The target was an amidotransferase family enzyme from Actinomycetes that resembles phosphoribosylformylglycinamidine (FGAM) synthase.

Target sequence: MLCESHLLPGALLPNAGLHFVCRDQRLRVENAETAWTSEYNEGQELVIPVKNRDGRYTADRETLIELADSGRIVARYLDLNPNGSLDDIAGICNEAGNVVGLMPHPEHAVESLTGPSTDGLGFFTSIVKRLVNA

Starting minibinder sequence: GNHESLSSFFSSDKRIMVAILRAILKLKEEGDEEEAKKAAEKLYHFMEKLASDEESSEAIEFLKAFEKAFGGDPDALREALRRFAAQ

Predicted starting complex, target first:
């Protein structure tokens, strides 16, 4: 589970439409240098499921600016913002880049037979390679 | 946020574990056998600790899925993991 921890700023609120969102969602990788994204290229576009009722990321403006300026926005939603997350933020990381909070579920996009794509697999090959080199 | 239900939490953990197994299989298929073996060793250690601390049925299911991911003799894979844990 790529859940947020108390090490990550902001909060998840109810989706802006106040309903459960379940869709295959386009994302853009904003930072490909984190422990969970090193197998991707910056700007790579992914299709990964979103399945939640409380997926709307929010933070105060100073925090949003700091996240953007320090490269801690890991992914953004493309084409459609499914939940009202501020700045289209789909995922963020801590300063070290070893903790990632991602609202989409890459674990549901690791096999083409059971998911919309295999685009989520790179999150797991990234961390596997990190563990090998530790 | 902690907005996940208990049943959703267990489901997510299993899918994450399966996703990690698929990533290791991908490394093996791409000819990265040494990386796949190292990843398998570290994952076995993690799962042994989890099984020891929590006696988790999810850890047992993970080891079964791990054996499937390597595609070989399940007993040989399980024995290899046991040997790594003994080191």
């Amino acid at each position: 589970m790529l859940c947020e921890s108390h090490l990550l700023p902001g909060a998840l609120l109810p989706n802006a439409g106040l309903h459960f969102v379940c869709r295959d969602q386009r994302l853009r990788v904003e930072n490909a240098e984190t422990a969970w994204t090193s197998e991707y290229n910056e700007g790579q576009e992914l299709v990964i499921p979103v399945k939640n009722r409380d997926g709307r990321y929010t933070a105060d403006r100073e925090t949003l600016i700091e996240l953007a300026d320090s490269g801690r926005i890991v992914a953004r939603y493309l084409d459609l913002n499914p939940n009202g997350s501020l700045d289209d933020i789909a995922g963020i990381c801590n300063e070290a880049g070893n903790v990632v909070g991602l609202m989409p579920h890459p674990e549901h996009a690791v096999e083409s037979l059971t998911g919309p794509s295999t685009d989520g697999l790179g999150f797991f090959t990234s961390i596997v390679k990190r563990l090998v080199n530790a | 946020g902690n907005h996940e239900s208990l049943s959703s939490f267990f489901s997510s953990d299993k899918r994450i574990m399966v996703a990690i197994l698929r990533a290791i299989l991908k490394l093996k298929e791409e000819g990265d056998e040494e990386e796949a073996k190292k990843a398998a060793e570290k994952l076995y250690h993690f799962m042994e600790k989890l099984a020891s601390d929590e006696e988790s049925s999810e850890a047992i299911e993970f080891l079964k899925a791990f054996e499937k991911a390597f595609g070989g003799d399940p007993d040989a894979l399980r024995e290899a993991l046991r040997r790594f844990a003994a080191q």

Nothing was measured in a laboratory: every structure and outcome below is a computed prediction.

The first mutant carried the binder substitutions Leu27Ala and Lys38Asn, and ranked far lower than the starting design, which remained the template. Leu27, in helix 2, had rested against target Lys129, and Lys38, in helix 3, against target Val132. The mutant could not be placed reliably on the target. Shortening both side chains may have removed useful nonpolar contact, but their effects could not be separated.

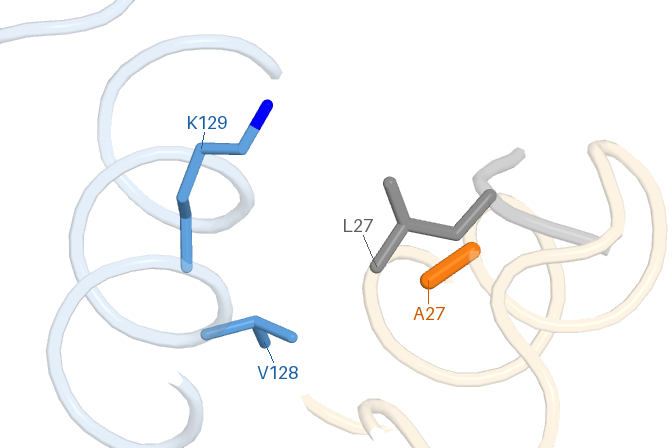
Leu27Ala is shown near target Val128 and Lys129, with the old side chain gray, the new one orange and target residues blue. Throughout, dashed lines are the polar contacts of just the one model drawn; some don't hold up in repeat predictions, and the text doesn't count them.

Gly1Ser, Ser12Lys, Lys37Arg and Ala80Met together left the ranking essentially unchanged. None of these positions made a lasting contact with the target before or after substitution, which probably explains the indifference. Binder Ile16 picked up a contact with target Phe124, but the template was kept.

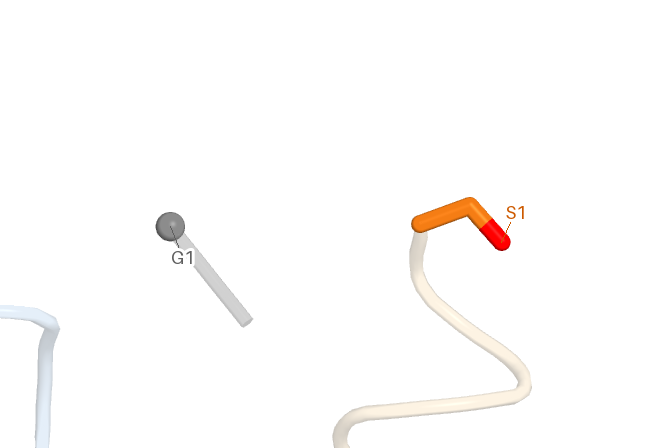
Gly1Ser is shown with the old binder laid onto the new pose and no target residue close enough to draw.

The pair Arg22Tyr and Ile24Val was predicted to boost binding. In helix 2, Arg22 had formed a salt bridge with target Glu111 and touched Leu121; the tyrosine instead lay against target Val110 and Glu111. The smaller Val24 preserved the contact with target Val128. As the pose shifted, binder Leu27 also reached Val128, and binder Arg82 formed its own salt bridge with Glu111, perhaps compensating for the one lost. This mutant became the template.

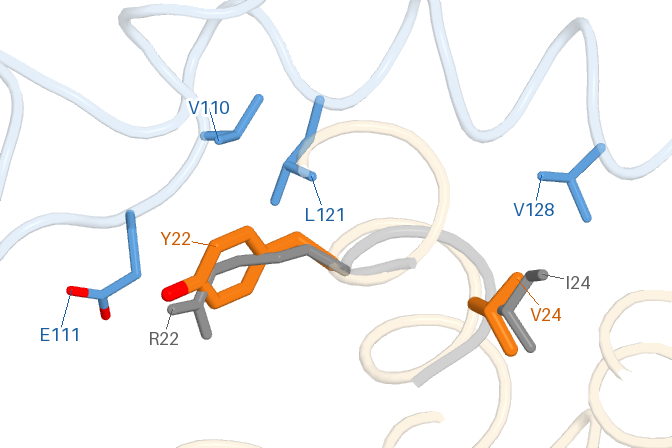
Arg22Tyr and Ile24Val are shown with target Val110, Glu111, Leu121 and Val128.

Combining Ala19Tyr with Ala39Met was predicted to destabilize the complex severely. Ala19 had sat against target Glu107, Val110 and Phe124, while Ala39 grazed target Val128 and Val132. No dependable pose emerged. Larger side chains may have crowded these sites and held the binder's helices away from the target.

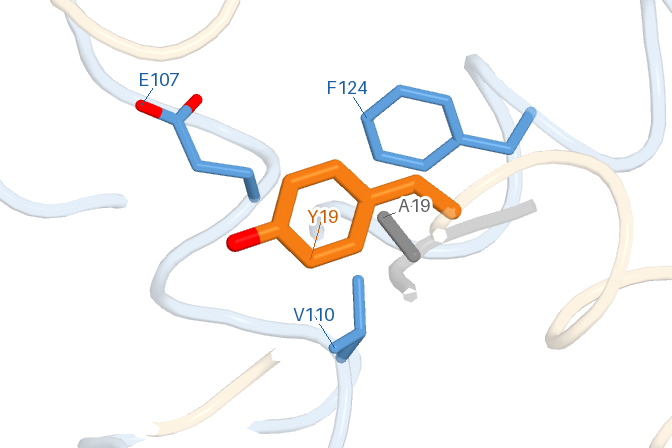
Ala19Tyr is shown with target Glu107, Val110 and Phe124.

A mutant bearing Phe9Ser, Lys42Tyr and Arg82Leu ranked lower. Lys42 had donated hydrogen bonds to the backbone of target Leu131 and Val132, whereas tyrosine only brushed Leu131. Leu82 touched target Glu111 and Leu113 but, being uncharged, could not keep the salt bridge. Position 9 had no stable contact in either form. The pose moved and binder Val24 left target Val128; a new hydrogen bond from binder Glu35 to target Asn133 apparently did not offset the losses.

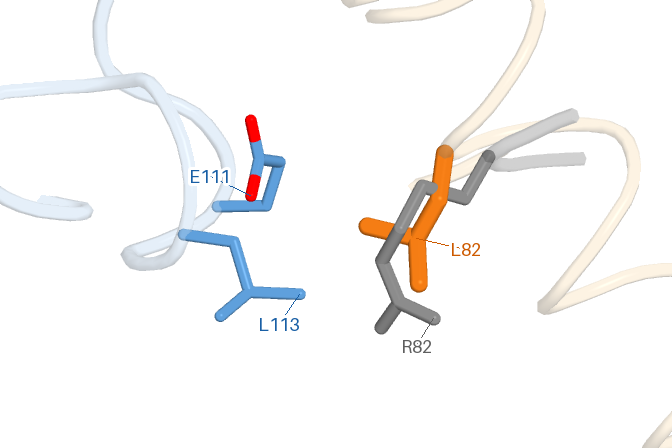
Arg82Leu is shown beside target Glu111 and Leu113.

With Arg15Asn, Ala19Ser and Arg78Ile, predicted binding diminished sharply. Arg15 had touched target Glu107 and hydrogen-bonded to His108, while Arg78 had only skimmed target Glu111. Serine added a hydroxyl where Ala19 had met the nonpolar target residues Val110 and Phe124, a plausible cost, but without a trustworthy pose the cause remained uncertain.

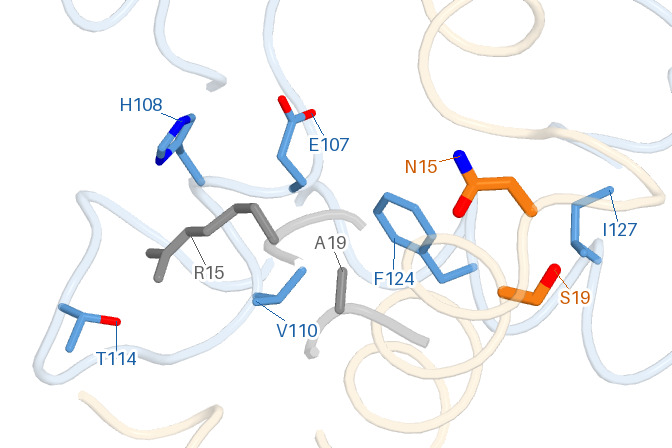
Ala19Ser and Arg15Asn are laid onto the template's pose near target Glu107, His108, Val110 and Phe124.

Asn2Gln together with Ala19Tyr ranked lower than the template. Gln2 lost the hydrogen bond that Asn2 had made to target Asn98. Tyr19 kept alanine's neighbors, but the binder shifted: its Arg15 parted from target His108 and its Ile16 from target Glu107, despite new contacts at binder Tyr22 and Leu43. The ring seemed to fit only by displacing the helix. The milder decline than with Ala19Tyr and Ala39Met suggested that the methionine had contributed to that earlier loss.

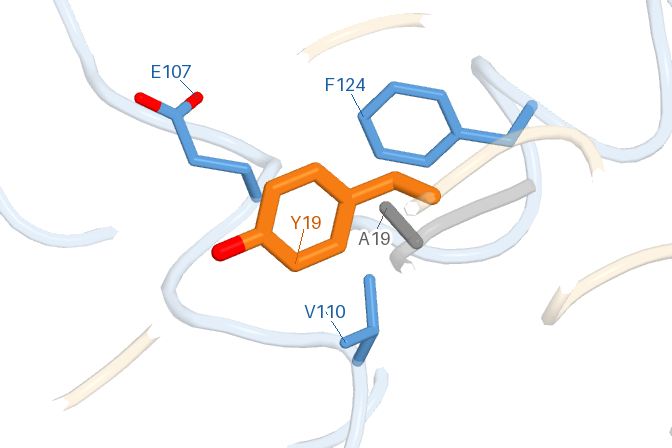
Ala19Tyr is shown among target Glu107, Val110 and Phe124.

The substitutions Asn2Leu, Phe9Gln and Ile20Phe were predicted to stabilize the complex. Ile20 had scarcely reached target Phe124 and Val128, whereas phenylalanine engaged both, along with Trp36 and Ile127. An aromatic ring plausibly filled this hydrophobic patch more completely. In helix 1, Gln9 gained contacts with target Met1 and Trp36, while Leu2 traded the hydrogen bond to target Asn98 for glancing contacts. No substitution could be credited alone, and all three entered the template.

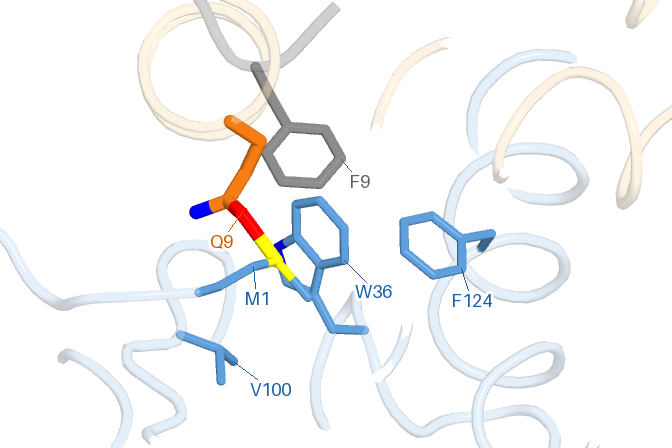
Phe9Gln is shown with target Met1, Trp36, Val100 and Phe124.

Arg15Glu, Ala19Glu and Lys42Arg produced a mutant that ranked far lower. Position 15 lost its hold on target Glu107 and His108, and binder Ile16 lost Glu107 and Phe124. Glu19 lay against target Glu107 and Phe124, where charge repulsion and burial of a carboxylate were likely penalties. Arg42 kept a backbone hydrogen bond to target Leu131 but not the one to Ala134.

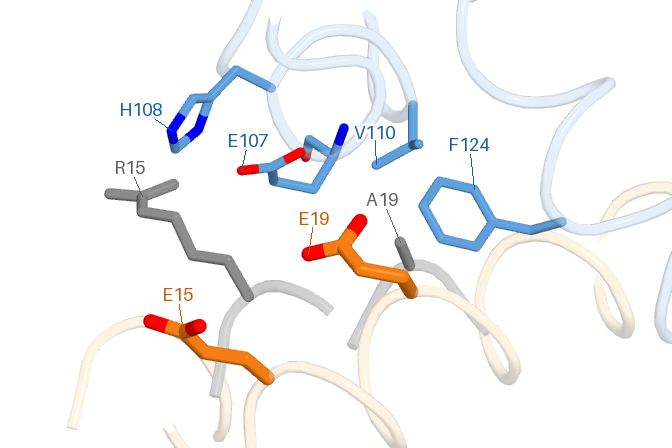
Ala19Glu and Arg15Glu are shown with target Glu107, His108, Val110 and Phe124.

Introducing Gly1Ser, Ser5Asn and Leu6Val made little difference to predicted binding, and the template stood. Asn5 gave up serine's hydrogen bond to the backbone of target Asn98, which position 1 still grazed. Val6 retained target Ile127 and exchanged Trp36 for Leu131. This end of the binder appeared to tolerate small rearrangements.

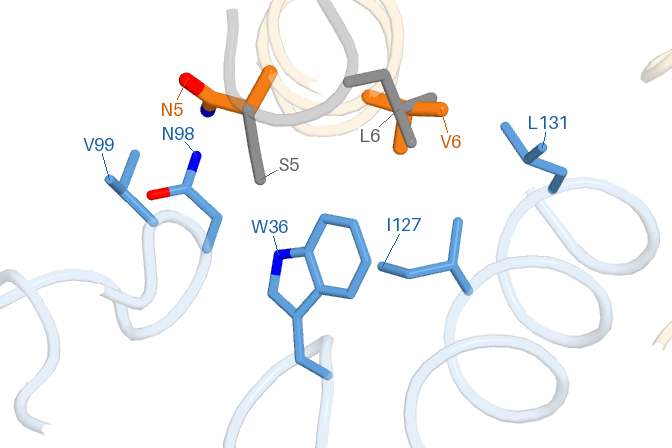
Ser5Asn and Leu6Val are shown with target Trp36, Asn98, Val99, Ile127 and Leu131.

The mutant with Arg15Ser, Glu35Asp and Glu67Met ranked higher and became the template. Ser15 still touched target Glu107 but no longer bonded to His108, so that bond was dispensable here. Asp35 kept the contact with target Val132, and position 67 stayed off the interface. Helix 1 gained contacts with target Leu131 and Val100 and lost one with Trp36. These changes did not clearly explain the gain, but they cast more suspicion on position 19 in the earlier mutants that altered both 15 and 19.

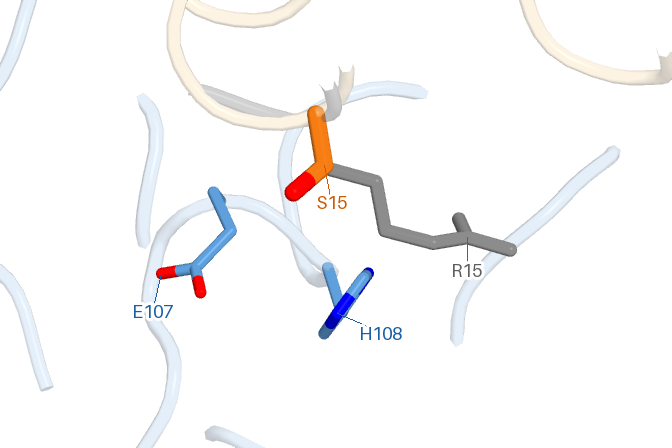
Arg15Ser is shown beside target Glu107 and His108.

Phe20Thr, Ala23Gln and Lys26Ala were predicted to diminish binding greatly. Threonine lost target Trp36 and only skirted the hydrophobic patch that the ring had covered, while Ala26 no longer reached target Leu121. Gln23 put a larger, polar side chain against target Phe124 and Thr125. The pose shifted and contacts near the binder's N terminus disappeared, consistent with a poorer fit of helix 2 affecting the wider interface.

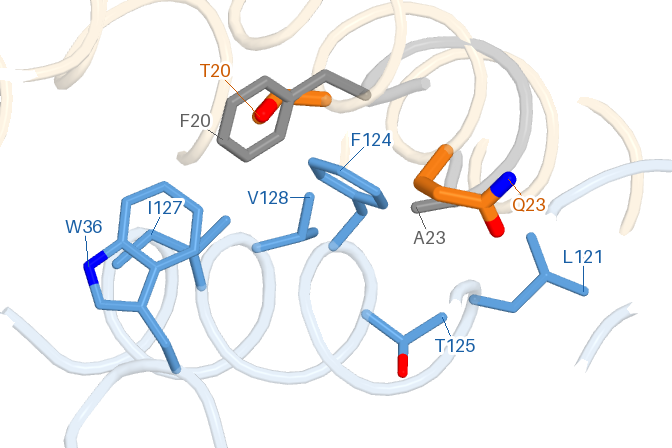
Ala23Gln and Phe20Thr are shown with target Trp36, Leu121, Phe124, Thr125, Ile127 and Val128.

Pairing Gln9Glu with Leu27Gly sent the ranking far lower. Gln9 had touched target Trp36 and hydrogen-bonded to the backbone of Val100, and Leu27 had lain along target Lys129. Glutamate lacks glutamine's hydrogen bond donor, while glycine removes a side chain and tends to loosen a helix. Either could have mattered, as the mutant had no reliable placement.

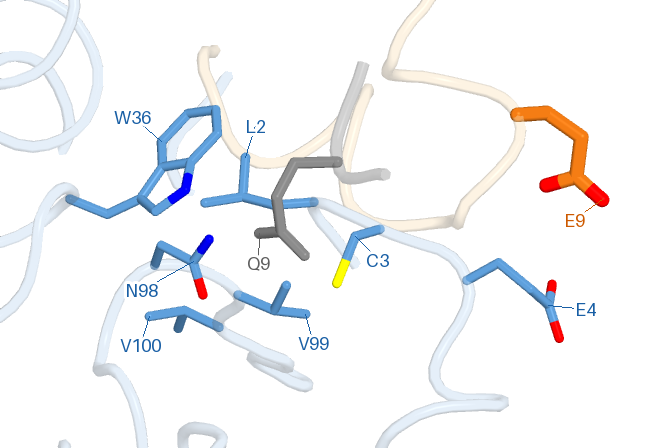
Gln9Glu is laid onto the template's pose near target residues including Leu2, Glu4, Trp36 and Val100.

The combination of Tyr22Val, Lys26Met, Leu27Asp and Ala39Tyr was predicted to destabilize the complex greatly. The three helix 2 residues had covered target Val110, Glu111, Leu121 and Lys129, and Ala39 had lightly met the target's C-terminal helix. No convincing pose was found. Loss of a hydrophobic residue at 27 and added bulk at 39 both echoed earlier declines, although neither was isolated.

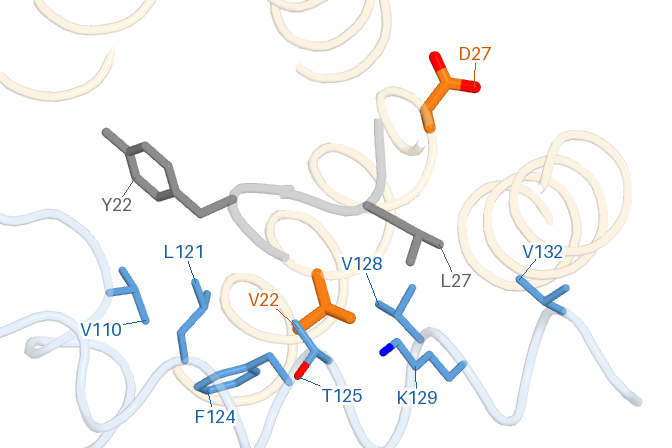
Tyr22Val and Leu27Asp are laid onto the template's pose near target residues including Val110, Leu121, Val128 and Lys129.

Leu6Val, Ala23Gly, Leu25Val and Glu61Asp were predicted to boost binding, and all were carried into the template. Val6 held target Ile127 and met Trp36 in place of Leu131. Ala23 had pressed against target Phe124 and Thr125, whereas glycine only grazed Leu121, Thr125 and Val128. Positions 25 and 61 made no persistent target contact. Binder Gln9 gained a hydrogen bond to the backbone of target Leu2, and binder Phe46 reached target Leu131, while some contacts near the binder's N terminus lapsed. Smaller side chains may have let the surfaces settle together, though Leu6Val had also appeared in a neutral mutant.

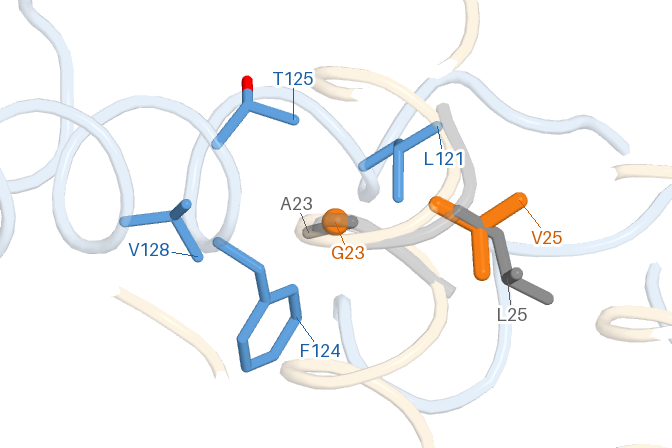
Ala23Gly and Leu25Val are shown with target Leu121, Phe124, Thr125 and Val128.

A mutant containing Gln9Met, Ile16Phe and Tyr22Arg ranked about level with the template and was not adopted. Met9 lost the hydrogen bond to target Leu2 but added Trp36, and Phe16 reached target Leu2 as well as Glu107 and Phe124. Arg22 restored its salt bridge with target Glu111 and bonded to the backbone of Val110. Gains and losses may have balanced, and tyrosine did not appear essential at position 22.

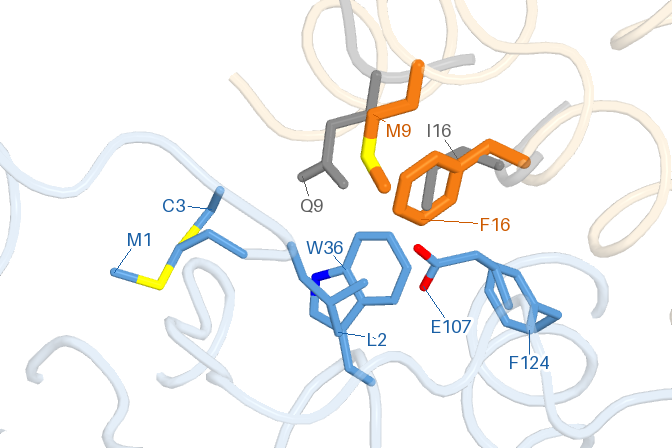
Ile16Phe and Gln9Met are shown with target Met1, Leu2, Cys3, Trp36, Glu107 and Phe124.

With Leu2Thr, Ala39Arg and Leu43Met, the design ranked far lower. Binder Thr2 lost leucine's contact with target Arg130, while Met43 kept target Leu131. Arg39 extended against target Val128, Lys129 and Val132, and the salt bridge from binder Glu30 to Lys129 disappeared, as did the bond from binder Gln9 to target Leu2. A bulky cation beside the target's lysine was a plausible cause, in keeping with the other enlargements of Ala39.

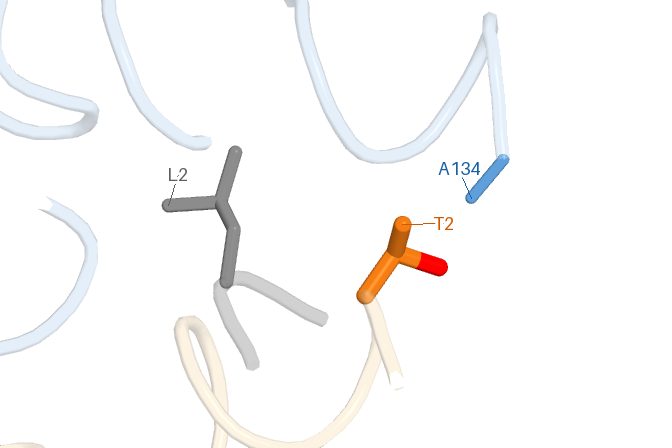
Leu2Thr is shown near target Ala134, with the old binder laid onto the new pose.

Ile16Met, Leu27Ile and Asp35Trp left the predicted stability of the complex about the same, so the template was retained. Met16 kept target Glu107 and Phe124, Ile27 touched target Thr125 and Val128 besides Lys129, and Trp35 spread across target Lys129, Val132 and Asn133. The added surface may have been offset as binder Lys42 lost its bond to target Ala134 and binder Glu30 approached the like-charged target Glu39.

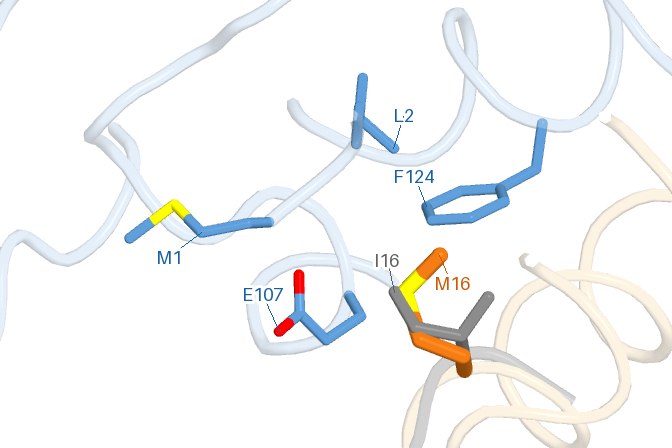
Ile16Met is shown with target Met1, Leu2, Glu107 and Phe124.

The best design therefore carried Asn2Leu, Leu6Val, Phe9Gln, Arg15Ser, Ile20Phe, Arg22Tyr, Ala23Gly, Ile24Val, Leu25Val, Glu35Asp, Glu61Asp and Glu67Met. It ranked far higher than the starting design, and its interface was predicted with confidence.

Final sequence: GLHESVSSQFSSDKSIMVAFLYGVVKLKEEGDEEDAKKAAEKLYHFMEKLASDEESSEAIDFLKAFMKAFGGDPDALREALRRFAAQ

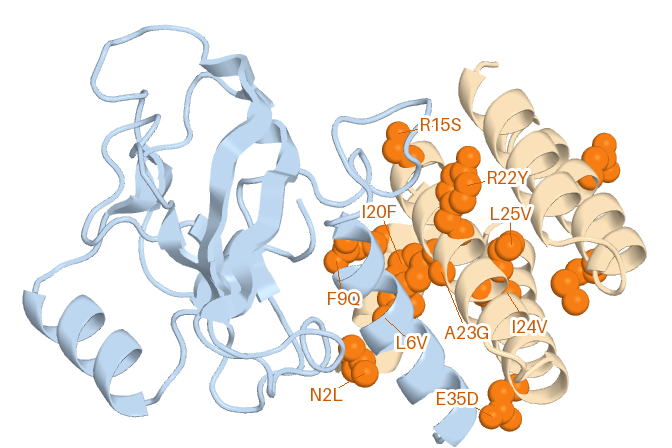
The final complex is shown with the target pale blue, the binder pale orange and side chains that differ from the start as orange spheres.

Although substitutions were always tested in groups, the predictions favored a recognizable pattern. Binder helix 2 carried the center of the interface, with an aromatic residue at 20 against target Trp36, Phe124 and Ile127, hydrophobic residues at 16, 24 and 27, alanine at 19 and a very small residue at 23. Either tyrosine or arginine served at 22. On the flanks, the favored binder placed nonpolar Val6 against target Trp36 and Ile127, and Leu43 and Phe46 against target Leu131. Its polar links ran from Lys42 to the target's C-terminal backbone, from Glu30 to target Lys129 and from Arg82 to target Glu111. The predictions disfavored mutants that enlarged binder Ala19 or Ala39, brought acidic side chains toward target Glu107, replaced binder Phe20 or Leu27 with small or polar residues, or gave up the polar links at 42 and 82 together.